Mutations in a minibinder against MraZ

The target is the transcriptional regulator MraZ from a Planctomycetota bacterium.

Target sequence: MGENGEYWSTTAVFLGEFTHSLDKEFRIALPARLREAAGEALTEGLCLTCGAEPCIVAYTQARLAKLLADLEADASLGKTAVRDFKRALGSITTTVVPDSQGRIRLPEFLRAHAAIEKDVTIVGVVDAIEFWSAAVYGSRETARRAAYQRLAPRVFG

Starting binder sequence: DDDDEDEKRKRIRRYRFLGQLFMLLLELAAVLRALKKEKKNGGGGNSKETKELEEEAESIKDSIRALMAQYEDEEKEDGDDDDELDDLFAALRN

The two are predicted to dock like this:
């Protein structure tokens, strides 16, 4: 779907919080609401990478490409810095395609980064999907609430 | 076995840094795009909105510099020497 001016109509918006368990092959059921939000982008696969926090972040390929294109278009960041960053990002990013039951496999190195063993909290964060150890996610609720309280007045006014 | 554990530790530190850097770079790019749009709308080049966006961009750049310094400090404390990011650090400092 590469028509001009269709940015908004093809942008997936991921919302909701769900908890599922990994199976024996380290697959997790992607919640139906998140699969529906991704739509046809699921057939191309999701790009999984390390989050800034101890979580796995998933983008649609179109979303990741747009984020990187936006980053590259900003001359003040320096083309060399963006190029070197894109190379480094590619080395830690994996594409996964959901199986016929809507499950994706979480690679071991990403699970190690996120400390995921069994129970996974899956969170839609608008532009992306995050996968967290359920225990780690739960332990950070106070910090999340504090951050929202700090920033929400600036965003919503 | 010791070499494997050392390499895993280096990889985890590098991955965490890259994830944090990615988010800061995306925030910065978004702010710079908003700033460009605000100045393009004419008379708003010195507006309150423009000034707030410029301050936010500088704050994000400071955060990037702090993140880079923290990564280098953690590397020293662990006795690691990770050359894979040297080019990136040089580029980001410019």
């Amino acid at each position: 779907m590469g028509e001009n001016g269709e940015y908004w109509s093809t942008t997936a918006v991921f919302l909701g919080e769900f908890t599922h368990s990994l199976d024996k092959e380290f697959r997790i059921a992607l919640p139906a609401r998140l699969r529906e939000a991704a739509g046809e982008a699921l057939t191309e696969g999701l790009c999984l990478t390390c989050g800034a926090e101890p979580c796995i972040v998933a983008y649609t390929q179109a979303r990741l490409a747009k984020l990187l294109a936006d980053l590259e278009a900003d001359a003040s960041l320096g083309k060399t810095a963006v190029r070197d960053f894109k190379r480094a990002l590619g080395s830690i990013t994996t594409t996964v395609v959901p199986d016929s039951q809507g499950r994706i496999r979480l690679p071991e190195f990403l699970r190690a980064h996120a400390a995921i063993e069994k129970d996974v909290t899956i969170v839609g964060v608008v532009d992306a999907i995050e996968f967290w150890s359920a225990a780690v996610y739960g332990s950070r609720e106070t910090a999340r609430r504090a951050a929202y309280q700090r920033l929400a007045p600036r965003v919503f006014g | 076995d010791d070499d494997d554990e050392d390499e895993k530790r280096k990889r985890i530190r590098r991955y965490r840094f890259l994830g944090q850097l990615f988010m800061l770079l995306l925030e910065l790019a978004a702010v710079l795009r908003a700033l460009k749009k605000e100045k393009k709308n004419g008379g708003g080049g010195n507006s309150k909105e423009t000034k707030e966006l410029e301050e936010e961009a500088e704050s994000i750049k400071d955060s990037i510099r702090a993140l880079m310094a923290q990564y280098e400090d953690e590397e020293k404390e662990d006795g690691d020497d990770d050359d894979e990011l040297d080019d990136l650090f040089a580029a980001l400092r410019n």

All structures and outcomes below are computed predictions, and none has been confirmed by experiment.

The first mutant is D87I. The binder's D87, in helix 3, only grazes the target's D84. After D87I, the binder is predicted to show a loss in affinity relative to the starting design. The mutant has no reliably placed complex from which to read new contacts. Removing an acid near another acid might seem helpful, and the faint original contact does not explain the loss.

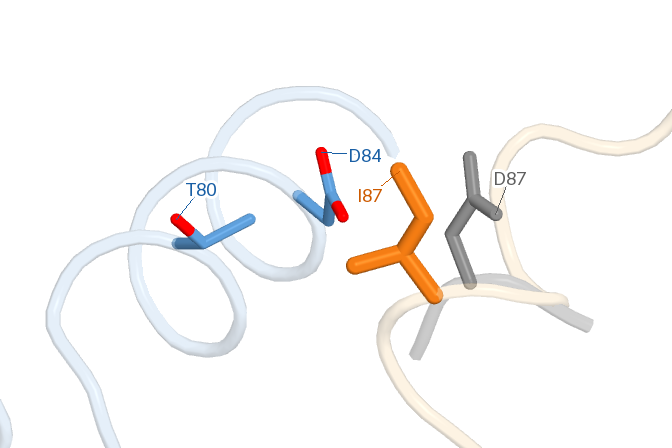
Close-up of D87I near the target's T80 and D84, with the old side chain in gray, the new one in orange and the target's residues in blue. Only one of the repeated predictions is pictured each time, with dashes for its possible hydrogen bonds; the text goes by what most predictions agree on, which may be fewer bonds.

L21Q changes a leucine in the binder's helix 1 that rests against the target's F85. If L21Q is made, the binder is expected to bind the target worse than the starting design does. The position of the mutant on the target becomes uncertain. A polar amide is probably a poor substitute for leucine against an aromatic ring.

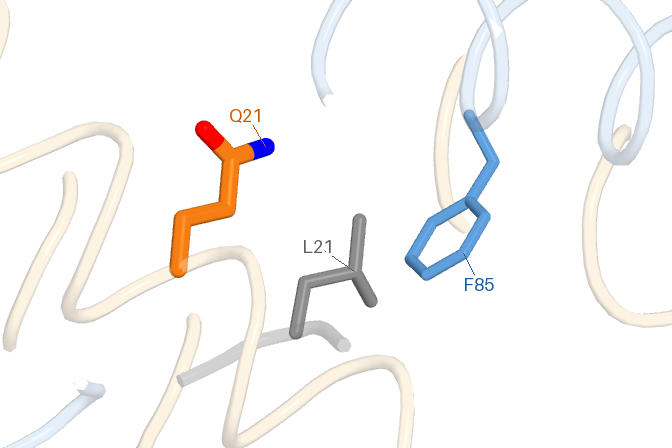
Close-up of L21Q with the target's F85.

One turn along helix 1, L25R replaces a leucine nestled among the target's L71, L77 and F85. Following L25R, the target is predicted to be bound worse than by the starting design. No dependable binding arrangement emerges. The likely cause is that arginine brings a charge into a hydrophobic cluster, where shedding its water is costly.

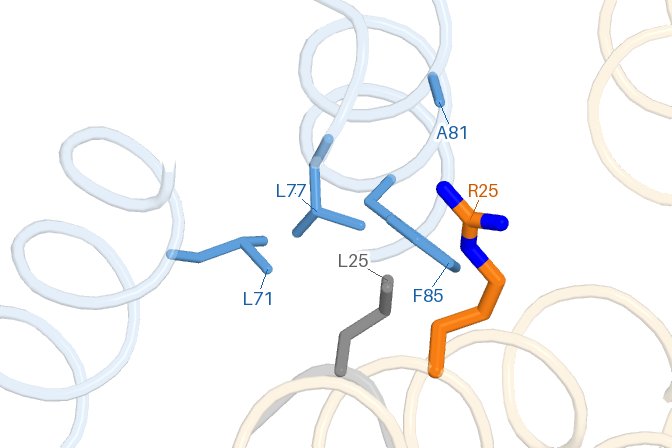
Close-up of L25R among the target's L71, L77, A81 and F85.

In the binder's helix 3, L88 lies against the target's A81, D84 and F85. The mutation is L88Y, and its modelled effect is a looser hold on the target. The prediction cannot settle where this mutant sits. Tyrosine is longer and more rigid than leucine, and it may not fit so close to the target's helix.

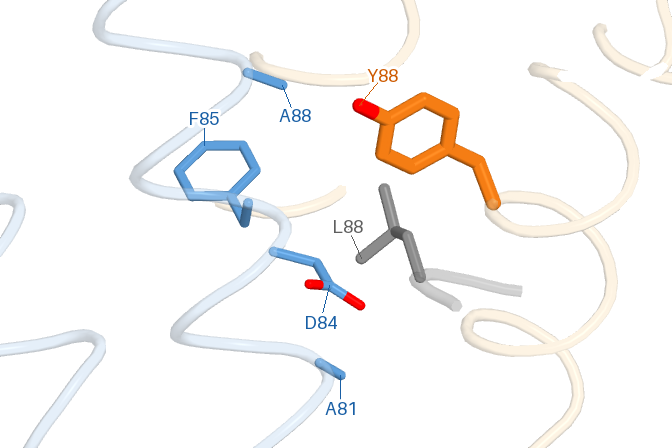
Close-up of L88Y with the target's A81, D84, F85 and A88.

F22I alters a helix 1 residue whose ring reaches the target's Y59, L64, F85 and L89. After F22I, the binder is expected to have lower affinity than the starting design, and the modelled complex is too uncertain to give contacts. Isoleucine keeps the hydrophobic character but is shorter and branches near the backbone, so it probably cannot fill the space the ring occupies.

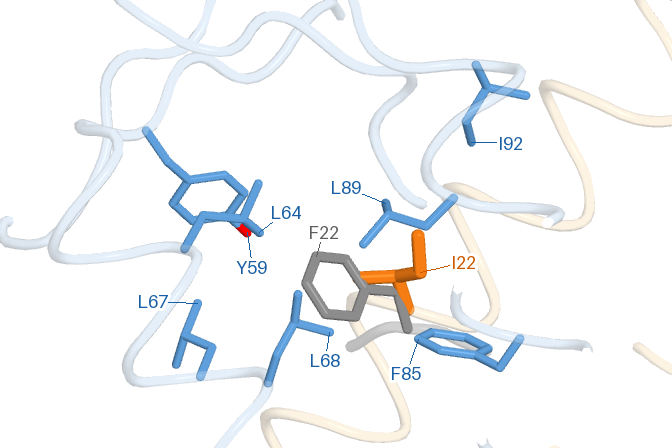
Close-up of F22I surrounded by the target's Y59, L64, L67, L68, F85, L89 and I92.

The binder's L18, also in helix 1, fits against the target's F85, A88 and I92, and the next mutant is L18W. With this mutation, the binder is predicted to bind worse than the starting design. It finds no convincing position on the target. The large indole ring may crowd a site that accommodates leucine.

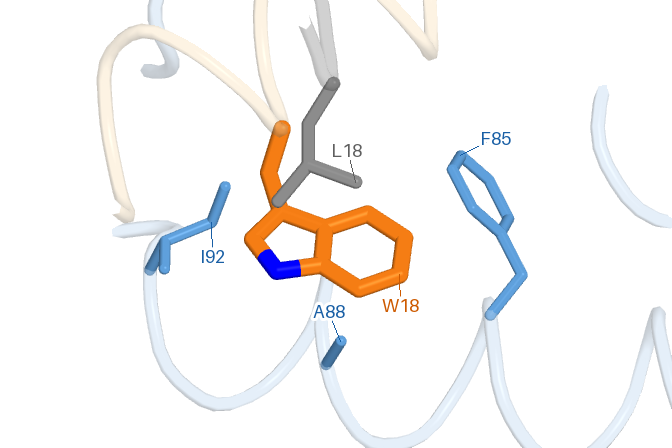
Close-up of L18W with the target's F85, A88 and I92.

L21D returns to the binder leucine beside the target's F85. Following L21D, the target is expected to be bound less well than by the starting design, and the docking is again unreliable. Aspartate is short and charged whereas glutamine is longer and neutral, yet both lose out. This suggests that position 21 needs a nonpolar surface to cover F85.

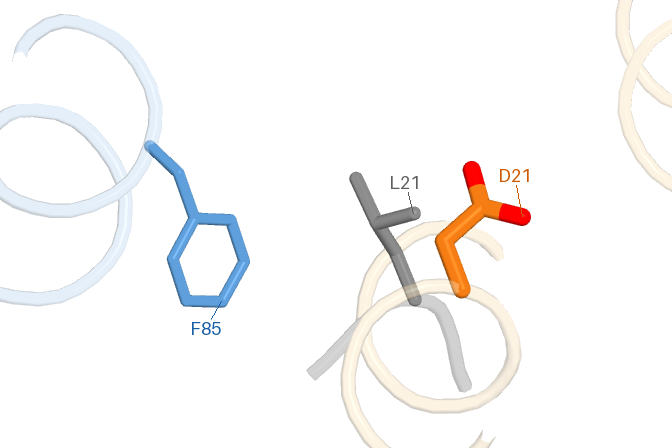
Close-up of L21D near the target's F85, with the mutant laid onto the earlier design's pose.

Farther along helix 1, the binder's R33 leans on the target's D70 and forms a salt bridge with it. The mutation is R33M, and the computed hold on the target is looser than that of the starting design. The new contacts cannot be established. Methionine keeps a long, flexible side chain but is neutral, so the loss of positive charge near an acidic part of the target may be responsible.

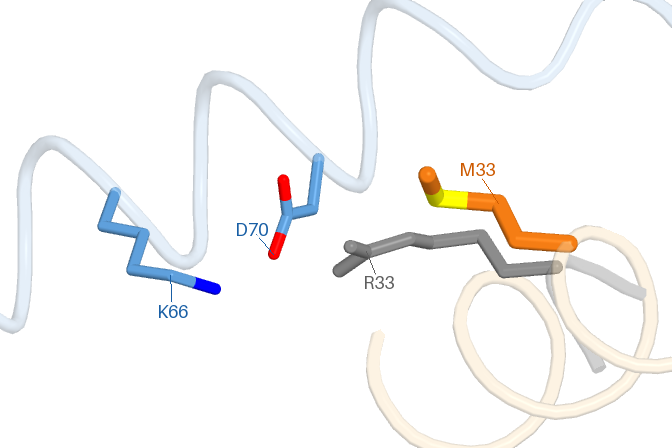
Close-up of R33M near the target's K66 and D70, with the mutant laid onto the earlier design's pose.

L18S puts serine in place of the binder leucine that meets the target's F85, A88 and I92. After L18S, the binder shows a predicted drop in affinity from the starting design, with no trustworthy placement on the target. Small, polar serine probably leaves this hydrophobic patch uncovered. Taken with L18W, the result suggests a narrow tolerance for size at position 18.

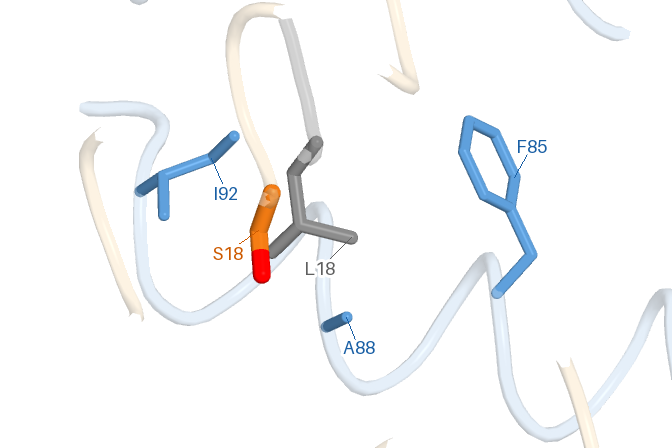
Close-up of L18S with the target's F85, A88 and I92.

R14L changes a residue in the binder's helix 1 that just brushes the target's S91. If R14L is made, the binder is expected to bind about as well as the starting design. The new leucine touches the target's I92, and the binder's F22 picks up the target's L68. These added hydrophobic contacts bring no clear benefit, perhaps because position 14 lies at the rim of the site. The mutation is not carried forward.

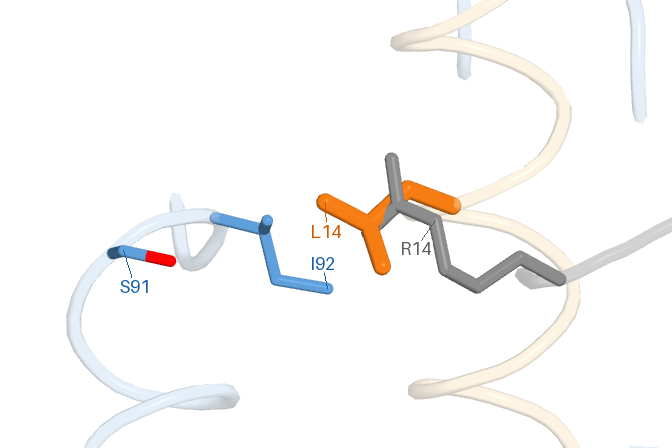
Close-up of R14L with the target's S91 and I92.

L92K replaces a leucine in the binder's helix 3 that makes only slight contact with the target's A81. Following L92K, the target is predicted to be bound worse than by the starting design. How the mutant meets the target is left unresolved. So small a contact does not account for the result, although the leucine might help hold the binder's own helices together. The starting design is still the best design so far.

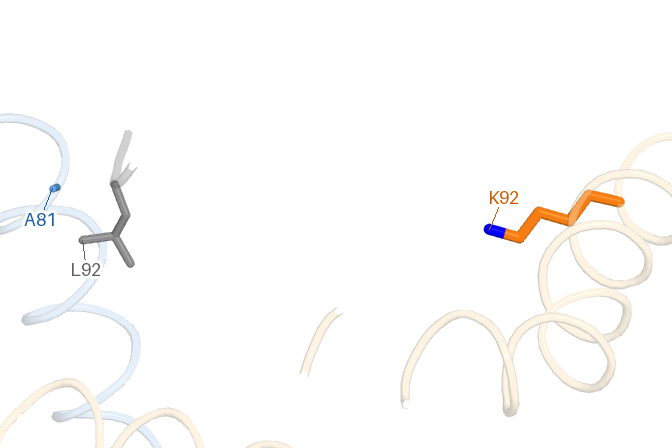
Close-up of L92K near the target's A81, with the mutant laid onto the earlier design's pose.

The binder's E84 sits in a loop and has no consistent contact with the target. The mutation is E84F, and its predicted effect is a tighter hold than that of the starting design. The new ring lies against the target's A88 and S91, and the binder's L26 gains contact with the target's L71. Phenylalanine plausibly extends the buried surface over these small side chains, and removing a negative charge may also help. E84F is kept, and this mutant becomes the best design so far.

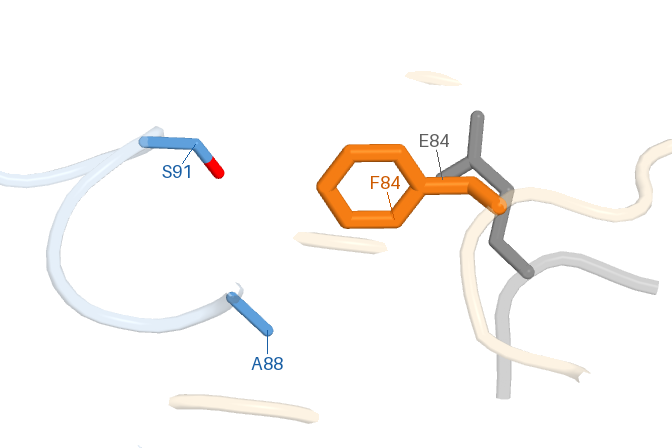
Close-up of E84F with the target's A88 and S91.

With E84F in place, D87Q revisits the binder aspartate that skims the target's D84. After D87Q, the binder is predicted to show a large loss in affinity relative to the best design so far, and its placement becomes doubtful. Neither a hydrophobic nor a neutral polar residue stands in for this aspartate. The contacts do not say why, though it may support the binder's own structure in helix 3. D87 stays.

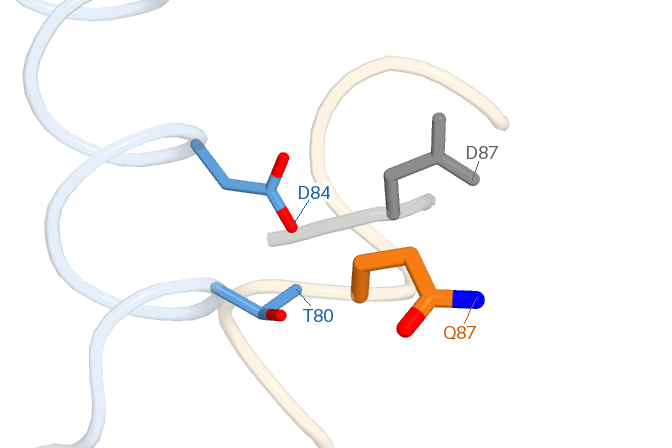
Close-up of D87Q with the target's T80 and D84.

L32N changes a leucine in the binder's helix 1 that lightly touches the target's D74 and S76. If L32N is made, the binder is expected to bind far better than the best design so far. The asparagine hydrogen-bonds to both D74 and S76 and sits snugly against D74. The binder's A29 also reaches the target's D74, and its F22 gains the target's L71. An amide can donate and accept hydrogen bonds, which likely suits this polar edge of the site better than leucine does. E84F/L32N is now the best design so far.

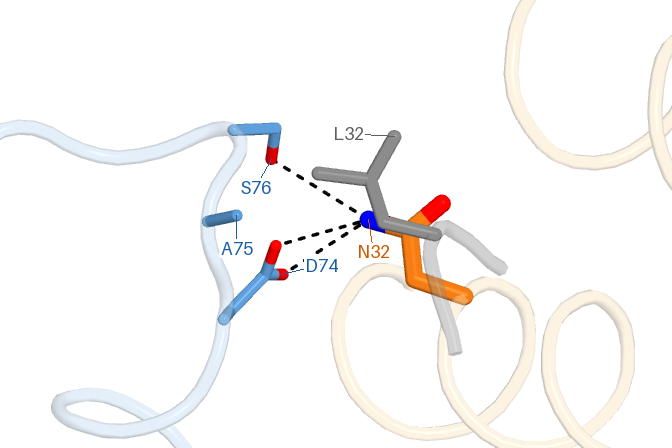
Close-up of L32N with the target's D74, A75 and S76.

R33K, added to that design, swaps the binder arginine that forms a salt bridge with the target's D70. Following R33K, the target is predicted to be bound better than by the best design so far. The lysine makes no lasting contact with the target, and the binder's F84 loses its contact with the target's A88, so the contacts do not explain the gain. The salt bridge appears dispensable in this design. Comparison with R33M suggests that positive charge still matters, although that mutation was made in the starting design. R33K is carried forward.

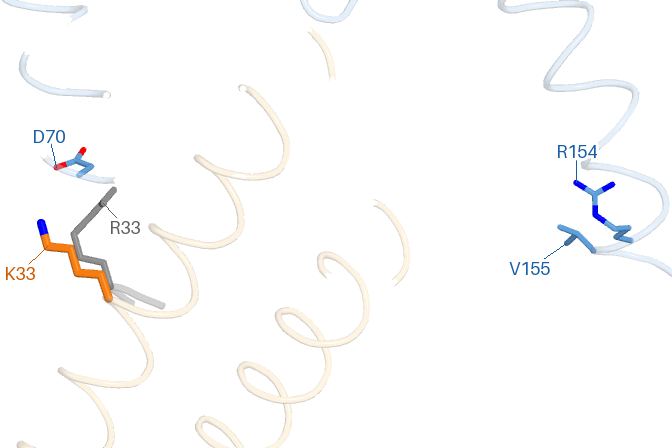
Close-up of R33K with the target's D70, R154 and V155.

In E84F/L32N/R33K, the binder's L18 still rests on the target's F85, A88 and I92. The mutation is L18F, and the modelled hold on the target is far looser than that of the best design so far. The ring keeps the leucine's partners and adds the target's L89, while the binder's F84 and L88 regain the target's A88 and A81, respectively. However, the binder's Y15, F22 and L25 lose the target's L110, L68 and L71, respectively, and the binder's D87 comes close to the like-charged target D84. The larger ring probably shifts helix 1 and spoils its fit elsewhere, consistent with the losses for tryptophan and serine at a site sized for leucine. L18F is dropped.

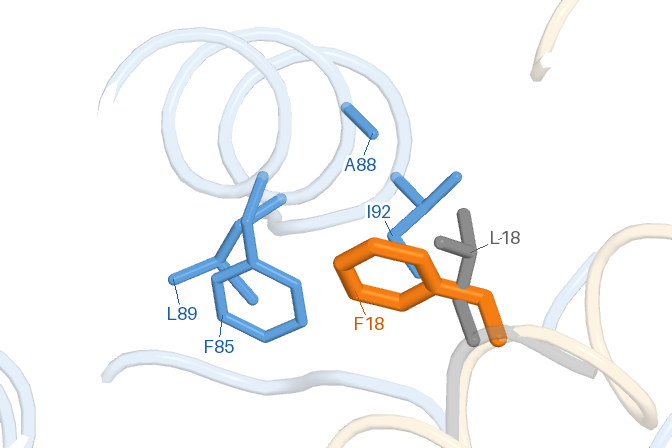
Close-up of L18F with the target's F85, A88, L89 and I92.

The best design overall carries L32N/R33K/E84F. It is predicted to bind far better than the starting design, and its interface is modelled with confidence.

Final binder sequence: DDDDEDEKRKRIRRYRFLGQLFMLLLELAAVNKALKKEKKNGGGGNSKETKELEEEAESIKDSIRALMAQYEDEEKEDGDDDDFLDDLFAALRN

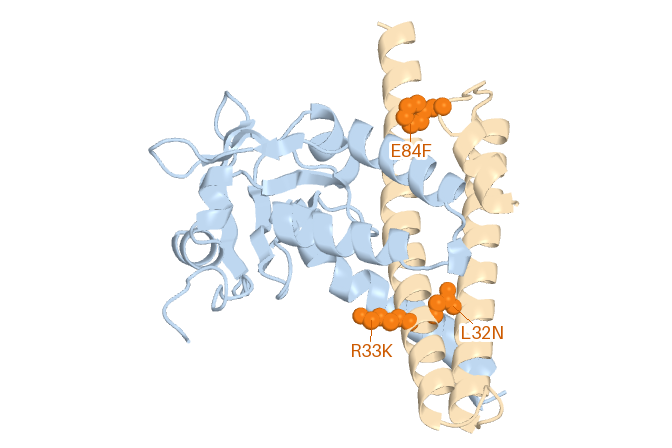
The whole final complex, with the target in pale blue, the binder in pale orange and the side chains that differ from the start as orange spheres.

Against this target, the predictions favor a closely fitted hydrophobic face on the binder's helix 1, centred on the target's F85. Binder positions 18, 21 and 25 favor leucine over the replacements tried, and position 22 favors phenylalanine, which reaches the target's L64, L67, L68, L71, F85 and L89. From helix 3, the binder's L88 covers the target's D84 and F85. The binder's Y15 extends the interface toward the target's I92, F109 and H113, though no mutant tests it.

At the edges, the predictions favor asparagine at binder position 32, to hydrogen-bond with the target's D74 and S76, and lysine at position 33. They also favor phenylalanine over glutamate at position 84, although that ring is not a steady contact in the final complex. They argue against polar or charged residues in the hydrophobic face, larger rings at positions 18 and 88, and a smaller side chain at position 22. They also favor leaving the binder's D87 and L92 in place, even though both make little contact with the target.